A phenylalanine on a strand of DsrR, an intracellular sulfur oxidation protein, sits at the heart of the site this nanobody is modeled against, with charged residues and a helix nearby. All structures and changes in binding described here are computed, and none has been tested by experiment.

The target sequence is: MFKVTPAAAEQVRNAAKQGGTEGMALRLAAQKHADDTYDYRMGFDEASEDDIRITSKGIEIVMAPEYVPLLDNTTLDFVQLDDGDAQFVFINPDDANYTPPAN

The starting nanobody is: EVQLAESGGGLVEPGGSLRLSCAASGRIDYTYLMGWGRQAPGKQRELVATITGFGTAKYVDSVKGRFTISRDNAKNTVYLQMNSLKPEDTAVYYCNAVDLLAPPPPRESWGQGTQVTVSS

Predicted starting complex, target first:
């Protein structure tokens, strides 16, 4: 089941306020390549009738059914790196590009 | 940073149409909110249309039903179709981009603008 962390949820809410997209869902899509790497797409969108809808940490998440198996083990986090930058990361152990935390 | 270039402005009679284009120099992806703003002489710039990366559009009431925003992410391009133009639509029109889900602070970009004049 796709999840977001509390930190990611807070940042998604902040972004929606800045962009005037409050009340929209966060749309997720993914593509798995032959080398087991993944591409992720996310953005604000209105839910469609055919979407799978998930609520995690107060964030409404939508995705087309075809993406559910690709994102089933995925967590969206918002992390501050040692150099001070903060960014969204997709934590997906099935992704060949996944690098576990150094600690 | 995305750089934005507008085109398609011009002089048109009331009731006419124009189609504005905005080419982005960098990749605009699904995290970007794209939009069009306008600034008439002596007024503040106002956003008149926005579109999310997946195609959800919003408009201010003064242009609803007359203007249509669209985007083509593969071509890094945003469009504004302006129909039934009125003299009140005379302004410099600016393309706008903000990556809402970029690392904070979000970087907002504006183009240099294209003049639209609706002569009465």
């Amino acid at each position: 089941m796709f999840k977001v962390t509390p930190a990611a949820a807070e940042q998604v809410r902040n972004a929606a306020k800045q962009g005037g997209t409050e009340g929209m869902a966060l749309r997720l899509a993914a593509q798995k390549h032959a080398d087991d790497t993944y591409d992720y797409r996310m953005g604000f969108d209105e839910a469609s009738e055919d979407d799978i809808r998930i609520t995690s940490k107060g964030i409404e998440i939508v995705m087309a059914p075809e993406y559910v198996p690709l994102l089933d083990n995925t967590t969206l986090d918002f992390v501050q790196l040692d150099d001070g930058d903060a960014q969204f990361v997709f934590i997906n152990p099935d992704d060949a590009n996944y690098t576990p935390p150094a600690n | 940073e995305v750089q934005l270039a507008e085109s398609g402005g011009g002089l048109v009679e009331p009731g006419g149409s124009l189609r504005l284009s905005c080419a982005a120099s960098g990749r605009i992806d699904y995290t970007y909110l794209m939009g069009w703003g306008r600034q008439a002489p002596g007024k503040q710039r106002e956003l008149v249309a926005t579109i999310t990366g997946f195609g959800t559009a919003k408009y201010v009431d003064s242009v609803k039903g007359r203007f249509t925003i669209s985007r083509d992410n593969a071509k890094n391009t945003v469009y504004l179709q302006m129909n039934s133009l009125k003299p009140e639509d005379t302004a410099v029109y600016y393309c706008n981009a903000v990556d809402l889900l970029a690392p904070p602070p979000p970087r907002e970009s504006w183009g240099q603008g294209t003049q639209v004049t609706v002569s009465s």

Numbering runs sequentially along each chain, not by an antibody scheme. At the start, the binder's CDR1 meets target G19, R41 and M42, and CDR2 covers target M24, R27 and the stretch from M42 to E46. CDR3 reaches from the target's central F44 to F78, F88 and the helix around Q18. Each mutant is made from the best design so far and compared with it.

The first mutant is F54→L, in CDR2, where the phenylalanine lies against target R27, M42, G43 and D45. Predicted binding is greatly reduced. The mutant cannot be placed reliably on the target, which suggests that the broad ring helps seat the nanobody.

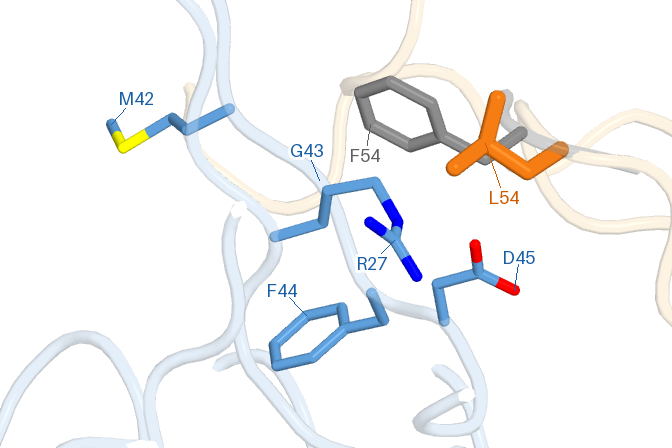
F54→L is shown with the old side chain in gray, the new one in orange, and target R27, M42, G43, F44 and D45 in blue. Only one of the repeated predictions is pictured each time, with dashes for its possible hydrogen bonds; the text follows the consensus of the predictions, so the two can differ.

T31→S + L100→Q changes a CDR1 threonine that touches target M42 and a CDR3 leucine that touches target G19 and F44. Predicted binding is improved, and both edits are carried forward. S31 makes a backbone-to-backbone hydrogen bond with target M42, while Q100 stays against F44. Binder T52 trades its contacts with target F44 for a hydrogen bond to D45, and binder K58 gains a salt bridge with target E46. These polar pairings may explain the gain, but neither edit can be credited alone.

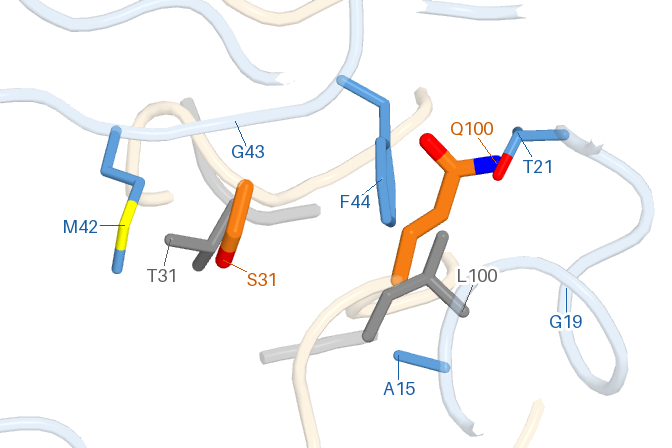
T31→S + L100→Q is shown with target G19, T21, M42 and F44.

In T56→R + P103→Y, the old CDR2 threonine hydrogen-bonds to target D45 and touches E46, while the CDR3 proline grazes target Q11, F78 and A86. The pair reduces predicted binding and is dropped. Y103 rests on target F78 and A86, and R56 on E46, but neither position 56 nor binder T52 now bonds to D45. Losing those bonds is a plausible cause, though the edits are not separated.

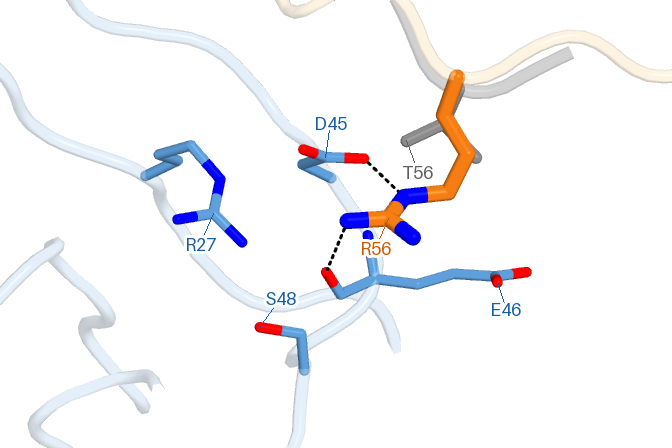
T56→R is shown beside target R27, D45, E46 and S48.

Y30→N + F54→E replaces two rings: a CDR1 tyrosine on target R41, and the phenylalanine on target R27, R41, M42, G43 and D45. Predicted binding is sharply reduced, and no dependable bound arrangement emerges. Glutamate would give up a flat surface and bring negative charge near target D45, but this mutant cannot apportion the loss.

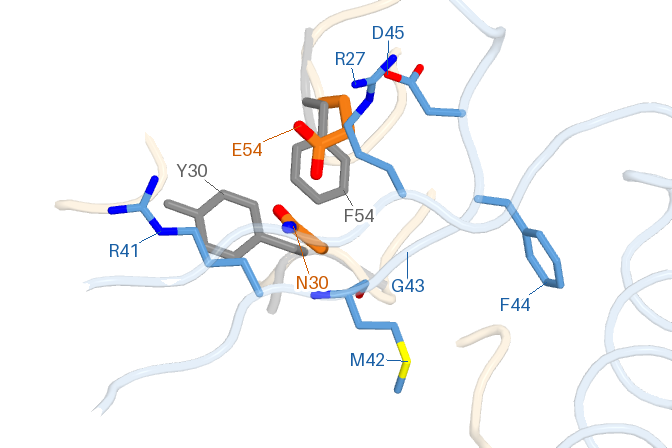
Y30→N + F54→E is laid onto the earlier design's pose, near target R27, R41, M42 and D45.

Y30→D changes only the tyrosine that leans on target R41. Predicted binding is reduced. The aspartate keeps that contact and adds a salt bridge, and the backbone of binder A102 gains a hydrogen bond to target Q11, so the contacts do not explain the loss. One possibility is that the ion pair fails to repay the cost of stripping water from its charges.

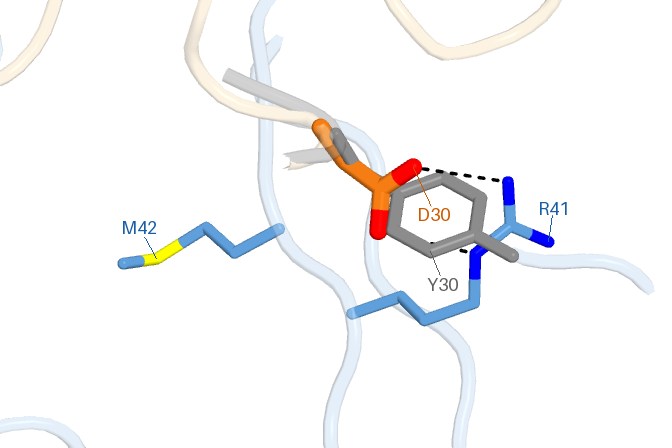
Y30→D is shown with target R41 and M42.

P105→G edits a CDR3 proline with no lasting contact on the target. Predicted binding is greatly improved, making this the best design so far. The glycine only brushes target Q18, but its neighbors engage the helix: the P104 backbone hydrogen-bonds to target Q11, and P106 settles onto target A15 and G19. Freeing the backbone within a rigid run of prolines probably lets the loop fit more closely.

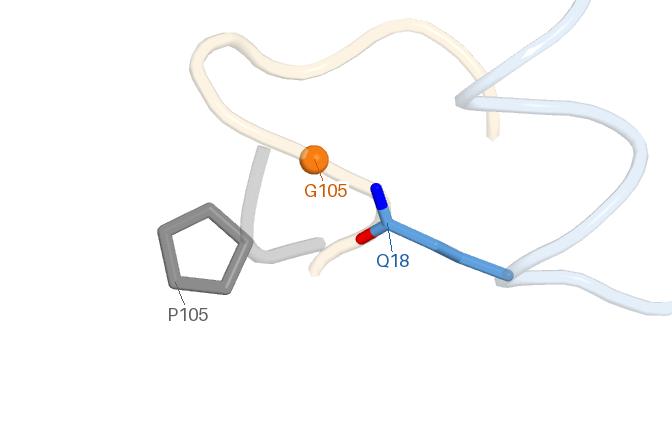
P105→G is shown near target Q18, with the old binder laid onto the new pose.

Y30→F + T56→R removes the hydroxyl from the ring on target R41 and replaces the threonine that bonds to target D45 and touches E46. The result is greatly reduced predicted binding. F30 still meets R41. R56 forms a salt bridge with target D45 and a hydrogen bond to S48, but also approaches the target's positive R27, while binder T52 and K58 lose some packing. Repulsion and crowding may outweigh the new bonds, although the edit at position 30 could contribute.

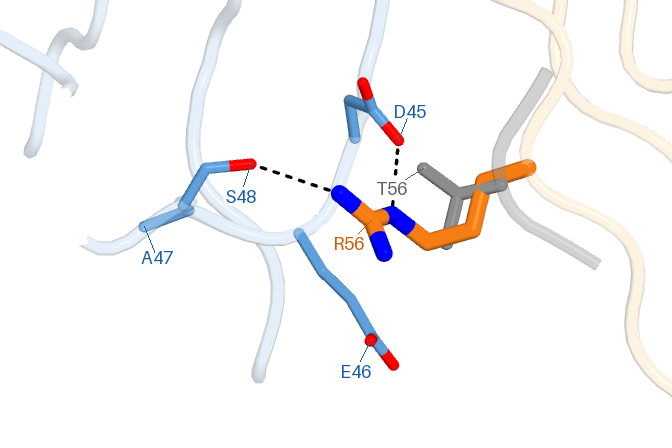
T56→R is shown with target D45, E46, A47 and S48.

P106→N replaces the CDR3 proline lying across target A15, Q18 and G19. Predicted binding is reduced. The asparagine touches Q18 and makes a backbone hydrogen bond to it, but leaves A15 and G19, and binder P104 loses its bond to target Q11. The compact, nonpolar proline seems a better match for these small helix residues.

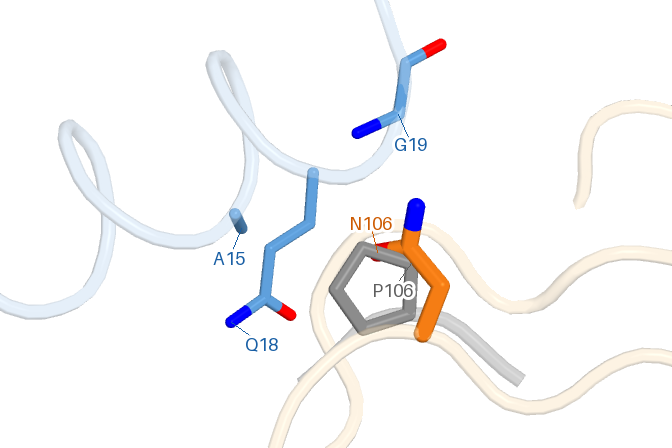
P106→N is shown against target A15, Q18 and G19.

T56→I keeps a branched side chain but removes the hydroxyl where threonine bonds to target D45 and touches E46. This greatly reduces predicted binding. Isoleucine hardly reaches either acid, binder T52 loses its hold on D45, and binder F54 leaves target R41. As with arginine here, the likely cost is disruption of a network built around a small hydrogen-bond donor.

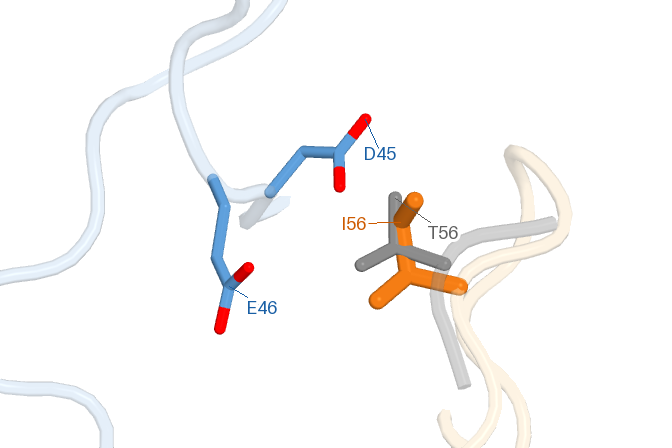
T56→I is shown beside target D45 and E46.

T52→I makes the same substitution at the other CDR2 threonine that hydrogen-bonds to target D45, on which it also rests. Predicted binding is strongly reduced. I52 touches D45 but has no hydroxyl to offer, and binder F54, T56 and K58 all lose packing against target D45 or E46. The acid appears to need polar partners.

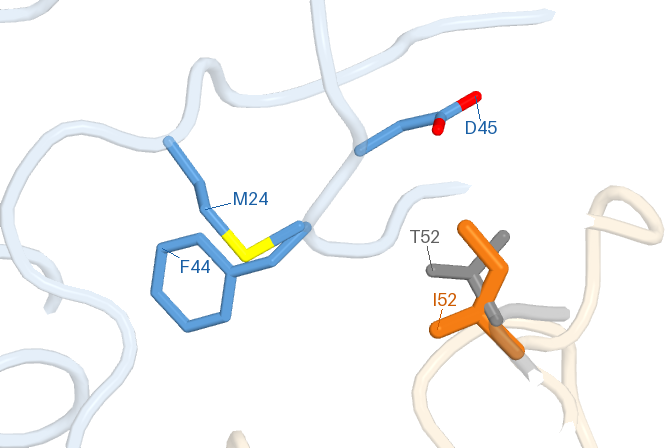
T52→I is shown with target M24, F44 and D45.

F54→L returns, now on a design whose phenylalanine spans target R27, R41, M42, G43 and D45. Predicted binding is again greatly reduced. Leucine retains only target R27, and binder Y30 picks up target R27, A29 and M42 without making up the loss. Hydrophobicity alone apparently cannot replace the ring's flat face.

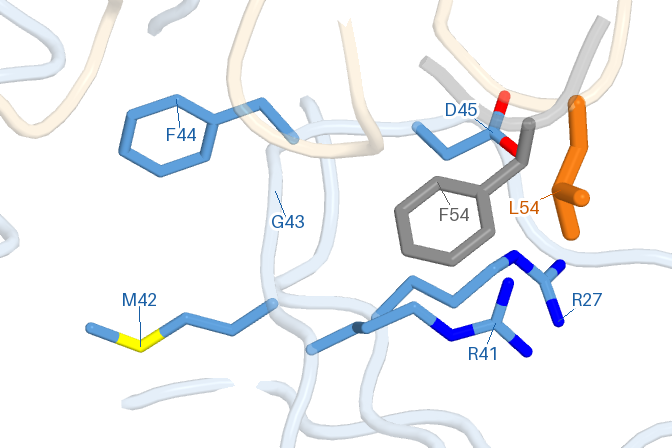
F54→L is shown among target R27, R41, M42, G43 and D45.

F54→L + G105→S pairs the replacement of that same ring with an edit to the glycine that skims target Q18. Predicted binding is reduced by a wide margin. L54 again holds only target R27, and S105 skims Q18 as glycine did. The binder's own R27 also comes near the like-charged target R41. The resemblance to F54→L alone points to the missing ring, leaving the serine's effect uncertain.

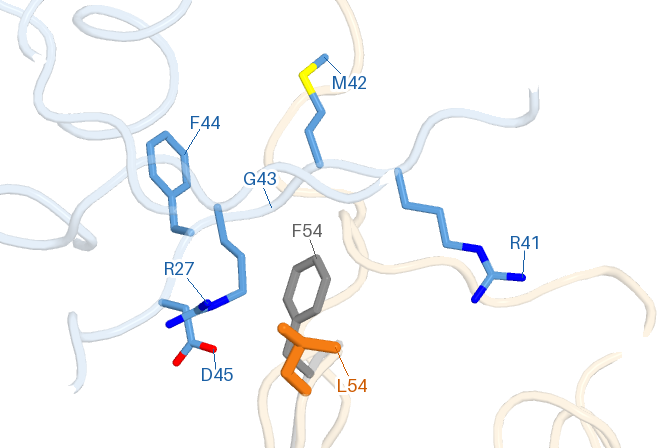
The F54→L edit of this pair is shown with target R27, R41, M42, G43 and D45.

P106→W puts a large aromatic in place of the proline on target A15, Q18 and G19. Predicted binding is reduced. Tryptophan keeps Q18 and G19 and adds a backbone hydrogen bond to Q18, but misses A15, as asparagine did. That contact, or proline's restraint on the loop, may matter more than added surface.

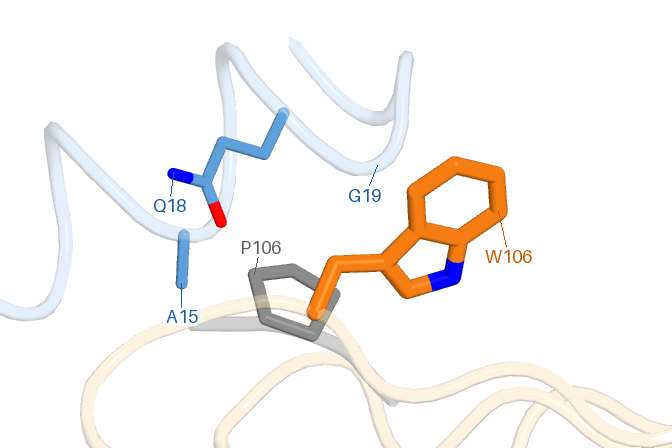
P106→W is shown against target A15, Q18 and G19.

K58→Y replaces the CDR2 lysine that lies against target E46 and forms a salt bridge with it. Predicted binding is essentially unchanged, so lysine stays. Tyrosine hydrogen-bonds to E46, which suggests that a neutral donor can serve about as well as a charge here.

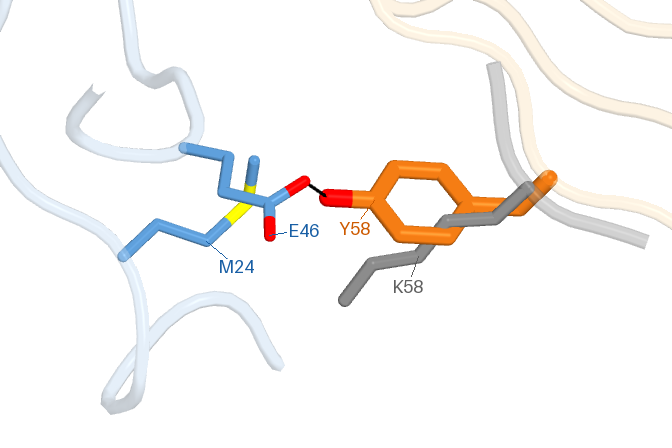
K58→Y is shown with target M24 and E46.

L33→I shifts the branch point of a CDR1 side chain that now makes no consistent target contact. Predicted binding is improved, and the edit is kept. Isoleucine reaches target M24, and this added nonpolar contact is the likely benefit.

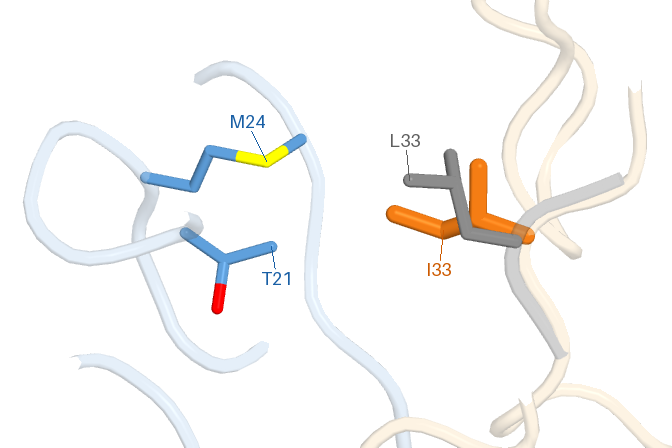
L33→I is shown near target T21 and M24.

Y30→N, this time alone, puts a small neutral amide in place of the ring on target R41. Predicted binding is about unchanged, and tyrosine is retained. Asparagine still touches R41, although binder F54 no longer does. A ring thus seems dispensable at position 30, which points to F54→E as the likelier problem in the earlier pair.

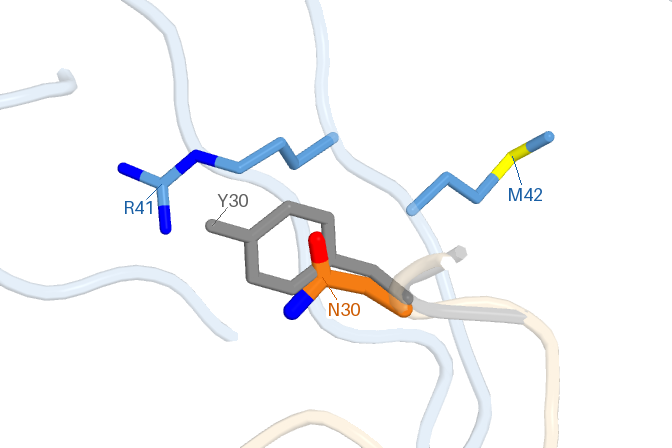
Y30→N is shown with target R41 and M42.

The best design overall carries T31→S + L33→I + L100→Q + P105→G. Its predicted binding is greatly improved over the start, and its interface is modeled with confidence.

Its sequence is: EVQLAESGGGLVEPGGSLRLSCAASGRIDYSYIMGWGRQAPGKQRELVATITGFGTAKYVDSVKGRFTISRDNAKNTVYLQMNSLKPEDTAVYYCNAVDQLAPPGPRESWGQGTQVTVSS

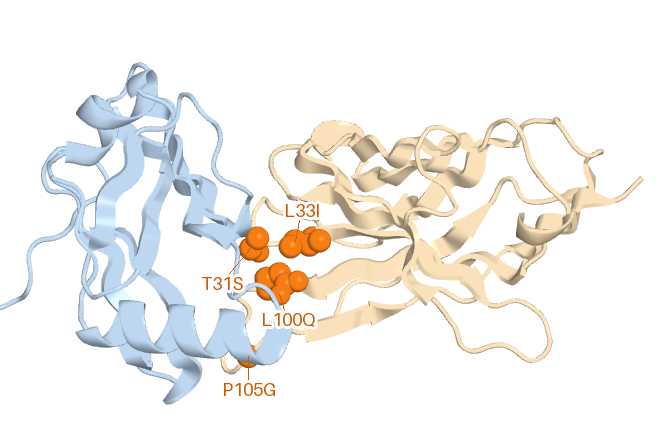
The whole final complex is shown with the target in pale blue, the binder in pale orange, and the side chains that differ from the start as orange spheres.

The predictions favor a binder anchored by CDR2, with the flat ring of F54 across target R27, R41, M42, G43 and D45, and small hydroxyl-bearing side chains at 52 and 56 bonding to D45. Position 58 can offer target E46 either a positive charge or a neutral donor. In CDR1, they favor isoleucine at 33 against target M24 and accept tyrosine or asparagine at 30. Binder S31, backbone-bonded to target M42, and Q100, on target T21 and F44, are supported as a pair.

In CDR3, L101 covers target M42, F44 and F88, and P103 meets target F78 and A86, though neither is edited alone. A flexible glycine at 105 followed by a compact proline at 106 gives the preferred fit to the target helix. The predictions argue against losing the ring at 54, putting bulkier side chains without a hydroxyl at 52 or 56, placing aspartate at 30, or replacing the proline at 106, even when the exchange offers a new salt bridge or hydrogen bond.